# A minibinder against the TusD homolog of Paraphotobacterium marinum

The target is the sulfurtransferase TusD homolog from Paraphotobacterium marinum.

Target sequence: MLIVKYLLIINKASYNSQRIISSLLFAEALLKKDHIIDKVFFYADATTIANKNIYYSSDETNFLEKWVKLSKNYKFELHLCHTAASKRGIVESNTDYLDTNFILSGLSVMSESLLMVDRVVQF

Starting binder sequence: DEEKRKILALLIAKLIIRLFRVLDDKFSLTLENDKKDKIMVLVIEVDKEDVEELEEIVEEYKEDLSKEGLEVDIFQDGGTFFLSTPLN

Predicted structure:
């Protein structure tokens, strides 16, 4: 069986929950088949997932918690586009908003992942 | 060869970032790195009203590659662009 390394790119926020849910289901499925996630990159409105002050009611999916759990269990990094996160108030200088499991990143980190992966999938 | 792979990865990353900046969420993208056949294939799809914008983005990407001595074979079927780069 061939093990495939993935880079996942997510650019939809919770208000577009079908894509966020699809990304989680896809990640869970590939990890259950012993494939590898190198990194997950969050762009545009998806960067708001890293704001630890977002309120989730009891009947809503907490996407931050779900992604952090996968990241810890399967040991891959969660990356945010620095510019997109900054436009949404998620910056390193305001660490009370940014969940510490998310890393602000840019071009060089993406290029490193592209050297390592077999596939890129965008949601 | 190793240096060209690093340059290619950097230019692909620049392309992806530009796709988000210009087209936002109006595109889909997949990439497959065929290490056996030593070819990298990027597939970008847009609706017909965005084809001209994607053409400009792809042309800039092609120019960036050319400056570094890299080539890309472009095949277009409607709004779907197949960008193939040999890694030899």

All structures and effects on binding described here are computed predictions, not measurements.

## The first helix and the following loop

Step 1 makes L10→F, I17→V, S28→A and E32→Y in the binder. L10 and I17 rest on target L107, S28 grazes target Q122, and E32 forms a salt bridge with target R119. Predicted stability is essentially unchanged, so the starting design remains the incumbent, the best so far. F10 and V17 still meet L107 and Y32 lies against R119, suggesting that these sites tolerate some variation.

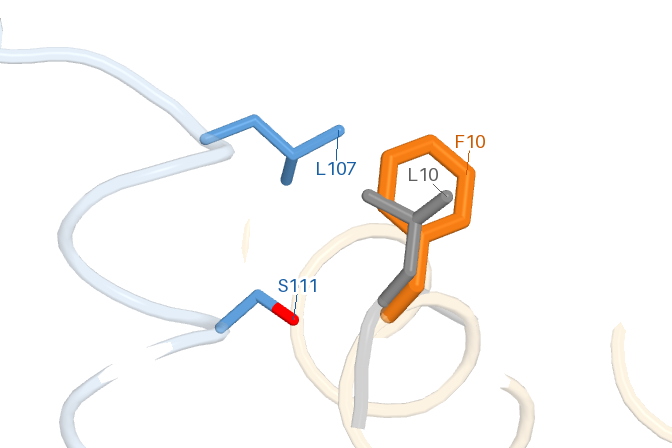
L10→F beside target L107 and S111, with the old side chain gray, the new one orange and target residues blue. Throughout, dashed lines are the polar contacts of just the one model drawn; the text counts only contacts that most of the models share.

Step 2 combines L10→Y, I12→D, A13→F and F20→V. On the target, L10 touches L107, I12 touches L114, A13 meets L107, M110 and S111, and F20 covers I9, N11 and Y43. The set is predicted to destabilize the complex greatly. No reliable pose emerges, but a charge facing leucine and a ring in alanine's space are plausible causes.

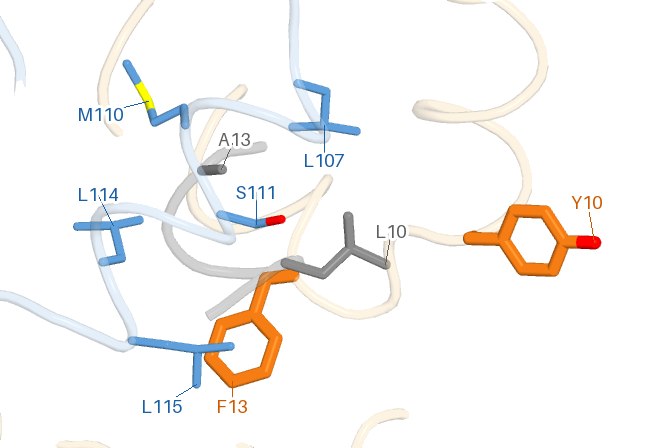
A13→F and L10→Y overlaid on the incumbent's pose, with target L107, M110, S111, L114 and L115.

Step 3 introduces K26→G and S28→N. Loop residue K26 has no lasting target contact, and S28, on the first strand, only brushes target Q122. The pair is predicted to stabilize the complex and is carried forward. Neither residue gains a contact that explains this, although glycine might ease the turn into the strand.

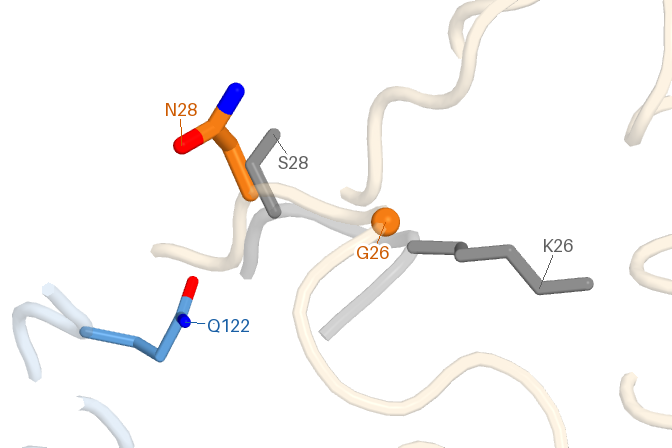
S28→N and K26→G with target Q122.

Step 4 tries A9→L, A13→G, D25→E and F27→A. In the new incumbent, A9 touches target S111 and L115, A13 keeps its partners, D25 pairs with target K12, and F27 leans on target Q122. Strong destabilization is predicted. L9 reaches target L114 and L115, binder I12 loses L114, and the other substituted residues make only glancing contact. Leucine may prop the helix away while the smaller side chains give up packing.

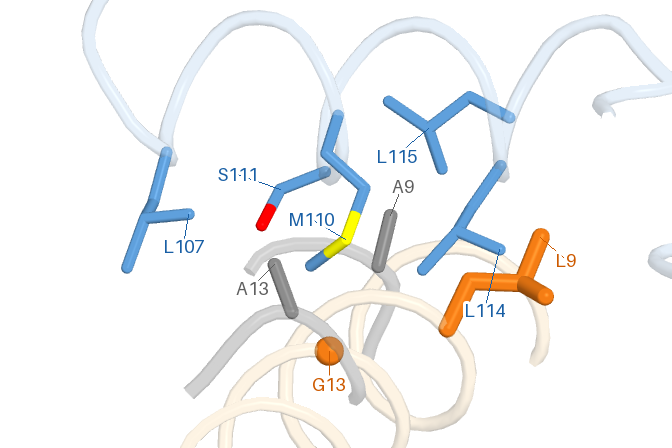
A9→L and A13→G facing target L107, M110, S111, L114 and L115.

Step 5 brings K6→R, L10→Y, A13→N and N28→K. K6 lies on target L115, L10 and A13 share target S111, and N28 skims target Q122. Together they are predicted to destabilize the complex. N13 hydrogen-bonds to target S111 and the L107 backbone, but R6 and Y10 hardly reach their partners. The new bonds may not repay the lost packing and the cost of removing water from an amide.

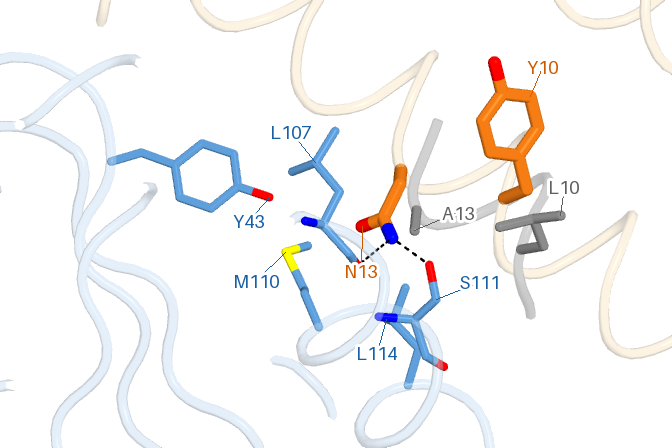
A13→N and L10→Y near target Y43, L107, M110, S111 and L114.

## The paired strand

Step 6 makes L29→I and L31→V. Both leucines contact target V120, and their backbones hydrogen-bond to target Q122 and V120, respectively. The complex is predicted to be much less stable. The pose shifts, I29 loses the backbone-to-backbone bond with Q122, and binder A13 leaves target M110 and S111. In this setting, two side chains branched near the backbone may alter how strand and helix sit together.

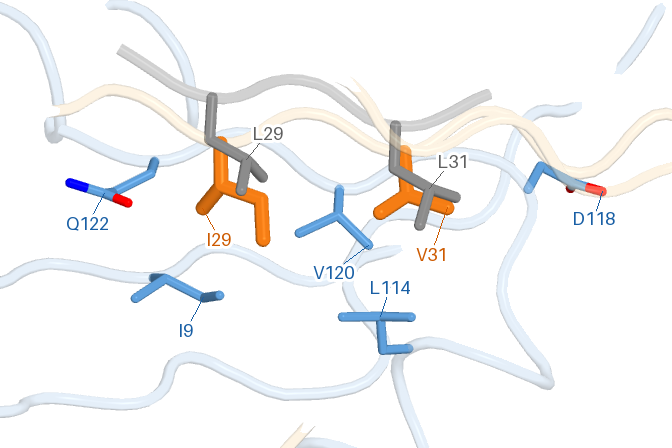
L31→V and L29→I with target I9, L114, D118, V120 and Q122.

Step 7 applies I16→N, L29→F, L31→D and E32→L. I16 sits against target I9 and M110, the leucines pair with the target strand, and E32 lightly touches target D118 and R119. These substitutions are predicted to destabilize the complex severely. The model finds no dependable pose, perhaps because N16 and D31 would bury polar groups against nonpolar surface.

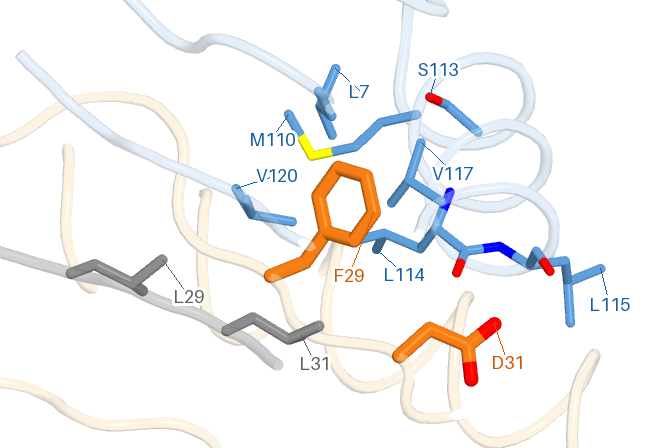
L29→F and L31→D overlaid on the incumbent's pose, with target residues including M110, L114 and V120.

## The helix face and its hydrophobic partners

Step 8 pairs A9→V with I17→K. A9 adjoins target S111 and L115, and I17 spans target Y43 and L107. The prediction is a destabilized complex. K17 retains only L107, while V9 takes up target L114 and binder I12 loses it. The resemblance to step 4 suggests crowding at position 9.

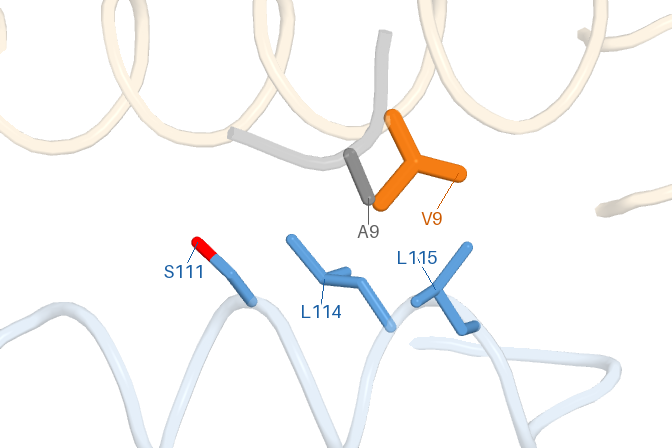
A9→V beside target S111, L114 and L115.

Step 9 tests I12→F, A13→V, F20→Y and L31→A, whose original target partners include L114, M110, Y43 and V120, respectively. The combination is predicted to destabilize the complex. F12, V13 and A31 hold those contacts, but Y20 trades target I9, N11 and Y43 for A44, and binder I16 loses target I9 and M110. Added bulk probably unseats this end of the helix.

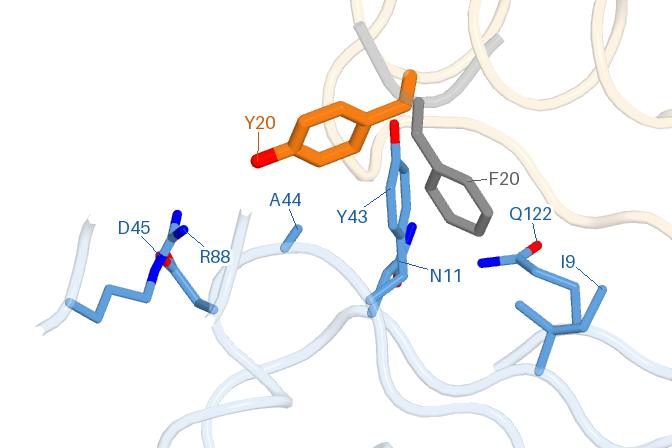
F20→Y among target residues including I9, N11, Y43 and A44.

Step 10 joins A9→L with K35→Y. A9 contacts target S111 and L115, and loop residue K35 forms a salt bridge with target D118. A large loss of stability is predicted. Y35 offers D118 a hydrogen bond in place of the charge pair, and L9 again meets target L114 as binder I12 loses it. Both crowding and the missing charge could contribute.

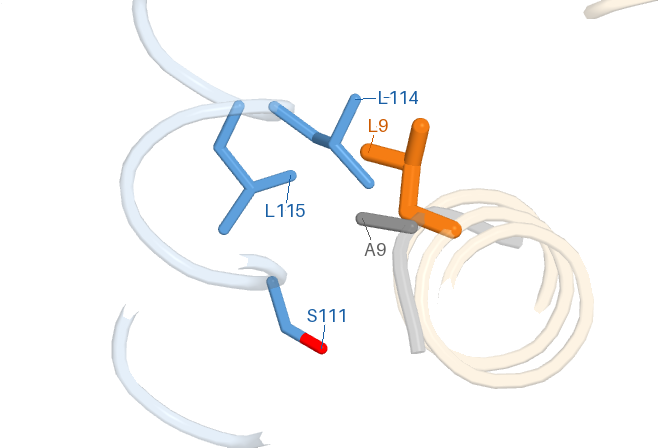
A9→L beside target S111, L114 and L115.

Step 11 makes K6→I and I16→W, where K6 touches target L115 and I16 touches target I9 and M110. This is predicted to destabilize the complex. Both keep their partners, and W16 adds target Y43 and a hydrogen bond to target Q122. However, binder F20 loses I9, A13 loses M110 and L29 loses a bond to Q122, so the large ring seems to gain contacts at its neighbors' expense.

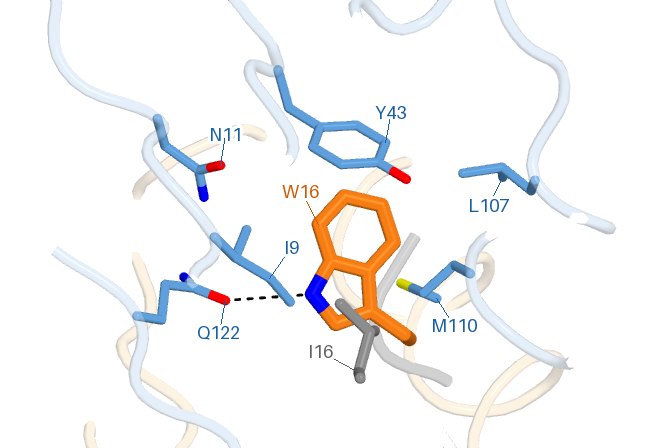
I16→W with target I9, N11, Y43, L107, M110 and Q122.

Step 12 combines A13→G, facing target L107, M110 and S111, with F20→Q, facing target I9, N11 and Y43. Predicted stability falls. G13 scarcely reaches the target, Q20 exchanges I9 for target A44, and binder I16 loses M110. Reduced hydrophobic packing is a likely reason, though the two effects cannot be separated.

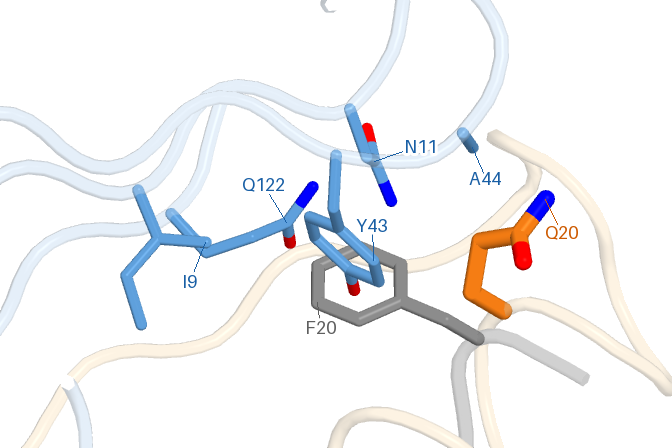
F20→Q with target I9, N11, Y43, A44 and Q122.

## Where the helix end meets the strand

Step 13 introduces F20→V, D25→E, F27→G and L29→K. F20 covers the patch around target I9, D25 pairs with target K12, and F27 and L29 engage target Q122, with L29 also against target V120. The set is predicted to destabilize the complex strongly, and no trustworthy pose results. Removing two rings while placing a charge by V120 may leave too little nonpolar contact.

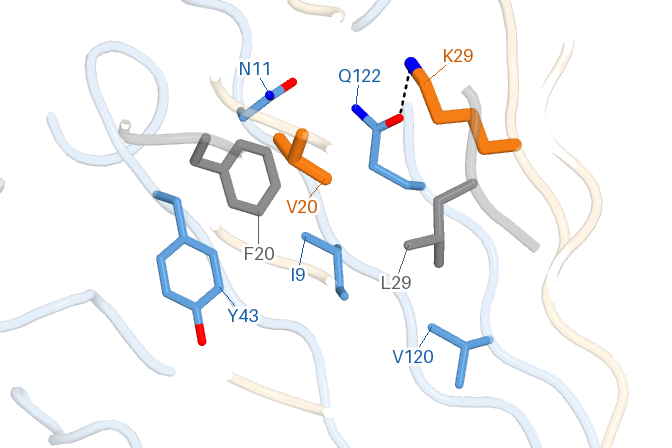
F20→V and L29→K with target I9, N11, Y43, V120 and Q122.

Step 14 makes F27→V and L42→V. F27 rests on target Q122, while L42, in the binder's second strand, has no consistent target partner. The two are predicted to stabilize the complex, and both join the incumbent. V27 only grazes Q122 and V42 gains no partner, so the contacts leave the improvement unexplained.

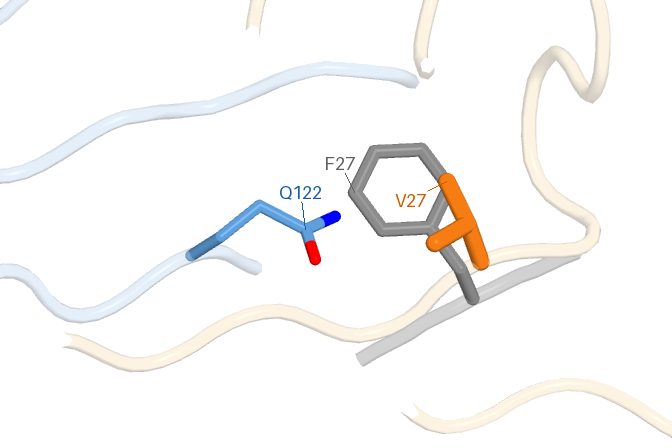
F27→V beside target Q122.

Step 15 tries F20→M and D24→G. F20 now touches target I9, N11, Y43 and Q122, and the D24 backbone hydrogen-bonds to N11. The predicted effect is about neutral, and the incumbent stays. M20 keeps N11 and Q122, and G24 preserves the bond, which needs no side chain. Flexible, nonpolar methionine appears to be an adequate replacement for the ring.

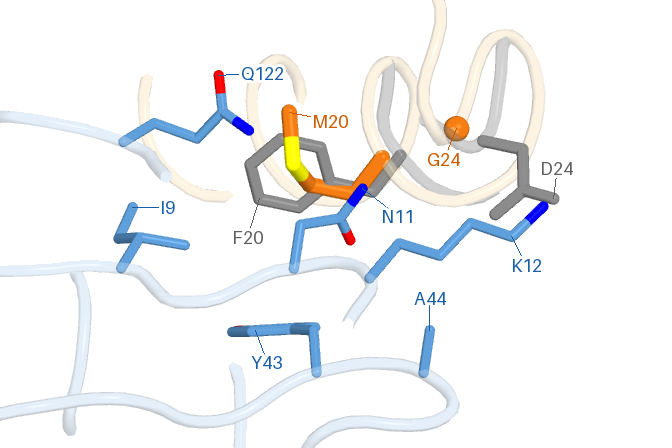
F20→M and D24→G with target I9, N11, K12, Y43, A44 and Q122.

Step 16 pairs L29→I with K36→E. L29 bonds through its backbone to target Q122, and loop residue K36 lacks a regular target contact. Computed stability hardly moves, so neither is retained. I29 keeps the bonds to Q122, which probably explains why isoleucine is tolerated here.

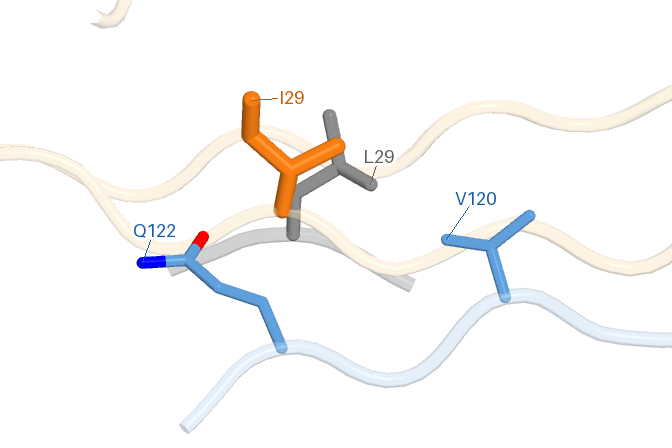
L29→I beside target V120 and Q122.

Step 17 combines F20→M with F81→Y. F20 occupies its patch around target Y43, and F81, in the binder's fourth strand, makes no persistent target contact. The complex is predicted to be about as stable as before, leaving the incumbent in place. M20 meets target N11, Y43 and Q122 and Y81 gains no partner, again suggesting that position 20 need not be aromatic.

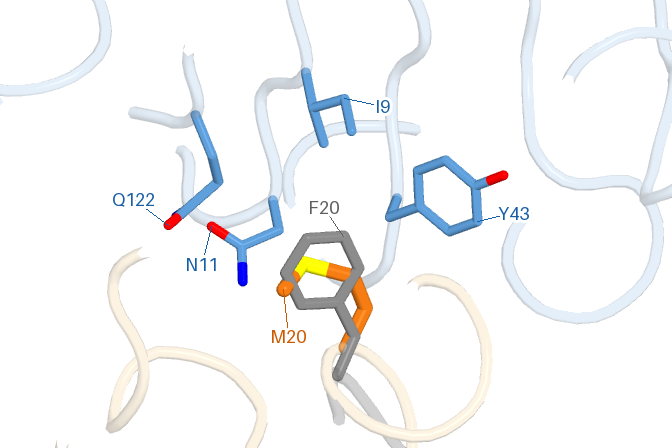
F20→M with target I9, N11, Y43 and Q122.

Step 18 applies A9→G, F20→M, L29→I and L31→V. A9 touches target S111 and L115, F20 covers target I9, N11, Y43 and Q122, and the leucines pair with target Q122 and V120. The set is predicted to stabilize the complex and is kept. The G9 backbone hydrogen-bonds to S111, M20 retains all the ring's partners, and the strand pairing holds, with I29 also lying against Q122. The same strand substitutions fare badly in step 6, so their effect evidently depends on context. Glycine may let the helix settle to accommodate them, but no variant isolates this.

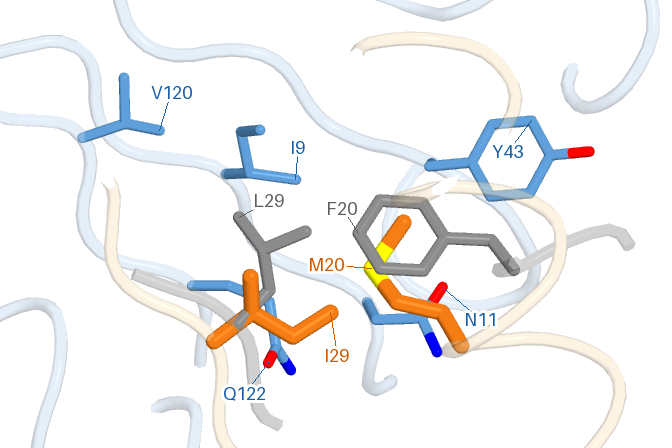
F20→M and L29→I with target I9, N11, Y43, V120 and Q122.

## The whole interface

The best design comes from step 18 and carries A9→G, F20→M, K26→G, F27→V, S28→N, L29→I, L31→V and L42→V. Its complex is predicted to be far more stable than the starting one.

Final binder sequence: DEEKRKILGLLIAKLIIRLMRVLDDGVNITVENDKKDKIMVVVIEVDKEDVEELEEIVEEYKEDLSKEGLEVDIFQDGGTFFLSTPLN

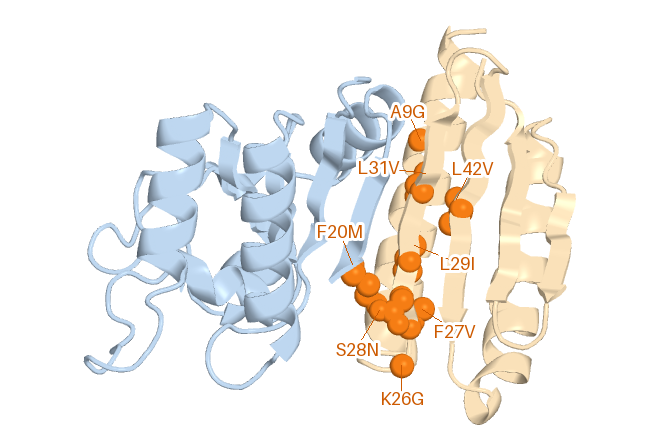
The final complex, with the target pale blue, the binder pale orange and side chains that differ from the start as orange spheres.

The predictions favor a binder helix lying close against target L107, M110, S111, L114 and L115. That means glycine or alanine at binder position 9, alanine at 13, and aliphatic side chains such as isoleucine at 12, 16 and 17. At position 20, they favor methionine or phenylalanine to cover target I9, N11 and Y43.

They also favor a strand whose backbone at binder positions 29, 31 and 33 pairs with target Q122, V120 and D118, with aliphatic side chains at 29 and 31 chosen together with the helix. At the rim of the final model, binder D24, D25 and E32 supply negative charges for target K12, R19 and R119.

Designs are predicted to fare worse with added bulk at 9, 13 or 16, glycine at 13, valine or a polar group at 20, or charges at 12, 17, 29 or 31. Because every step changes several residues, these preferences are inferences from combinations.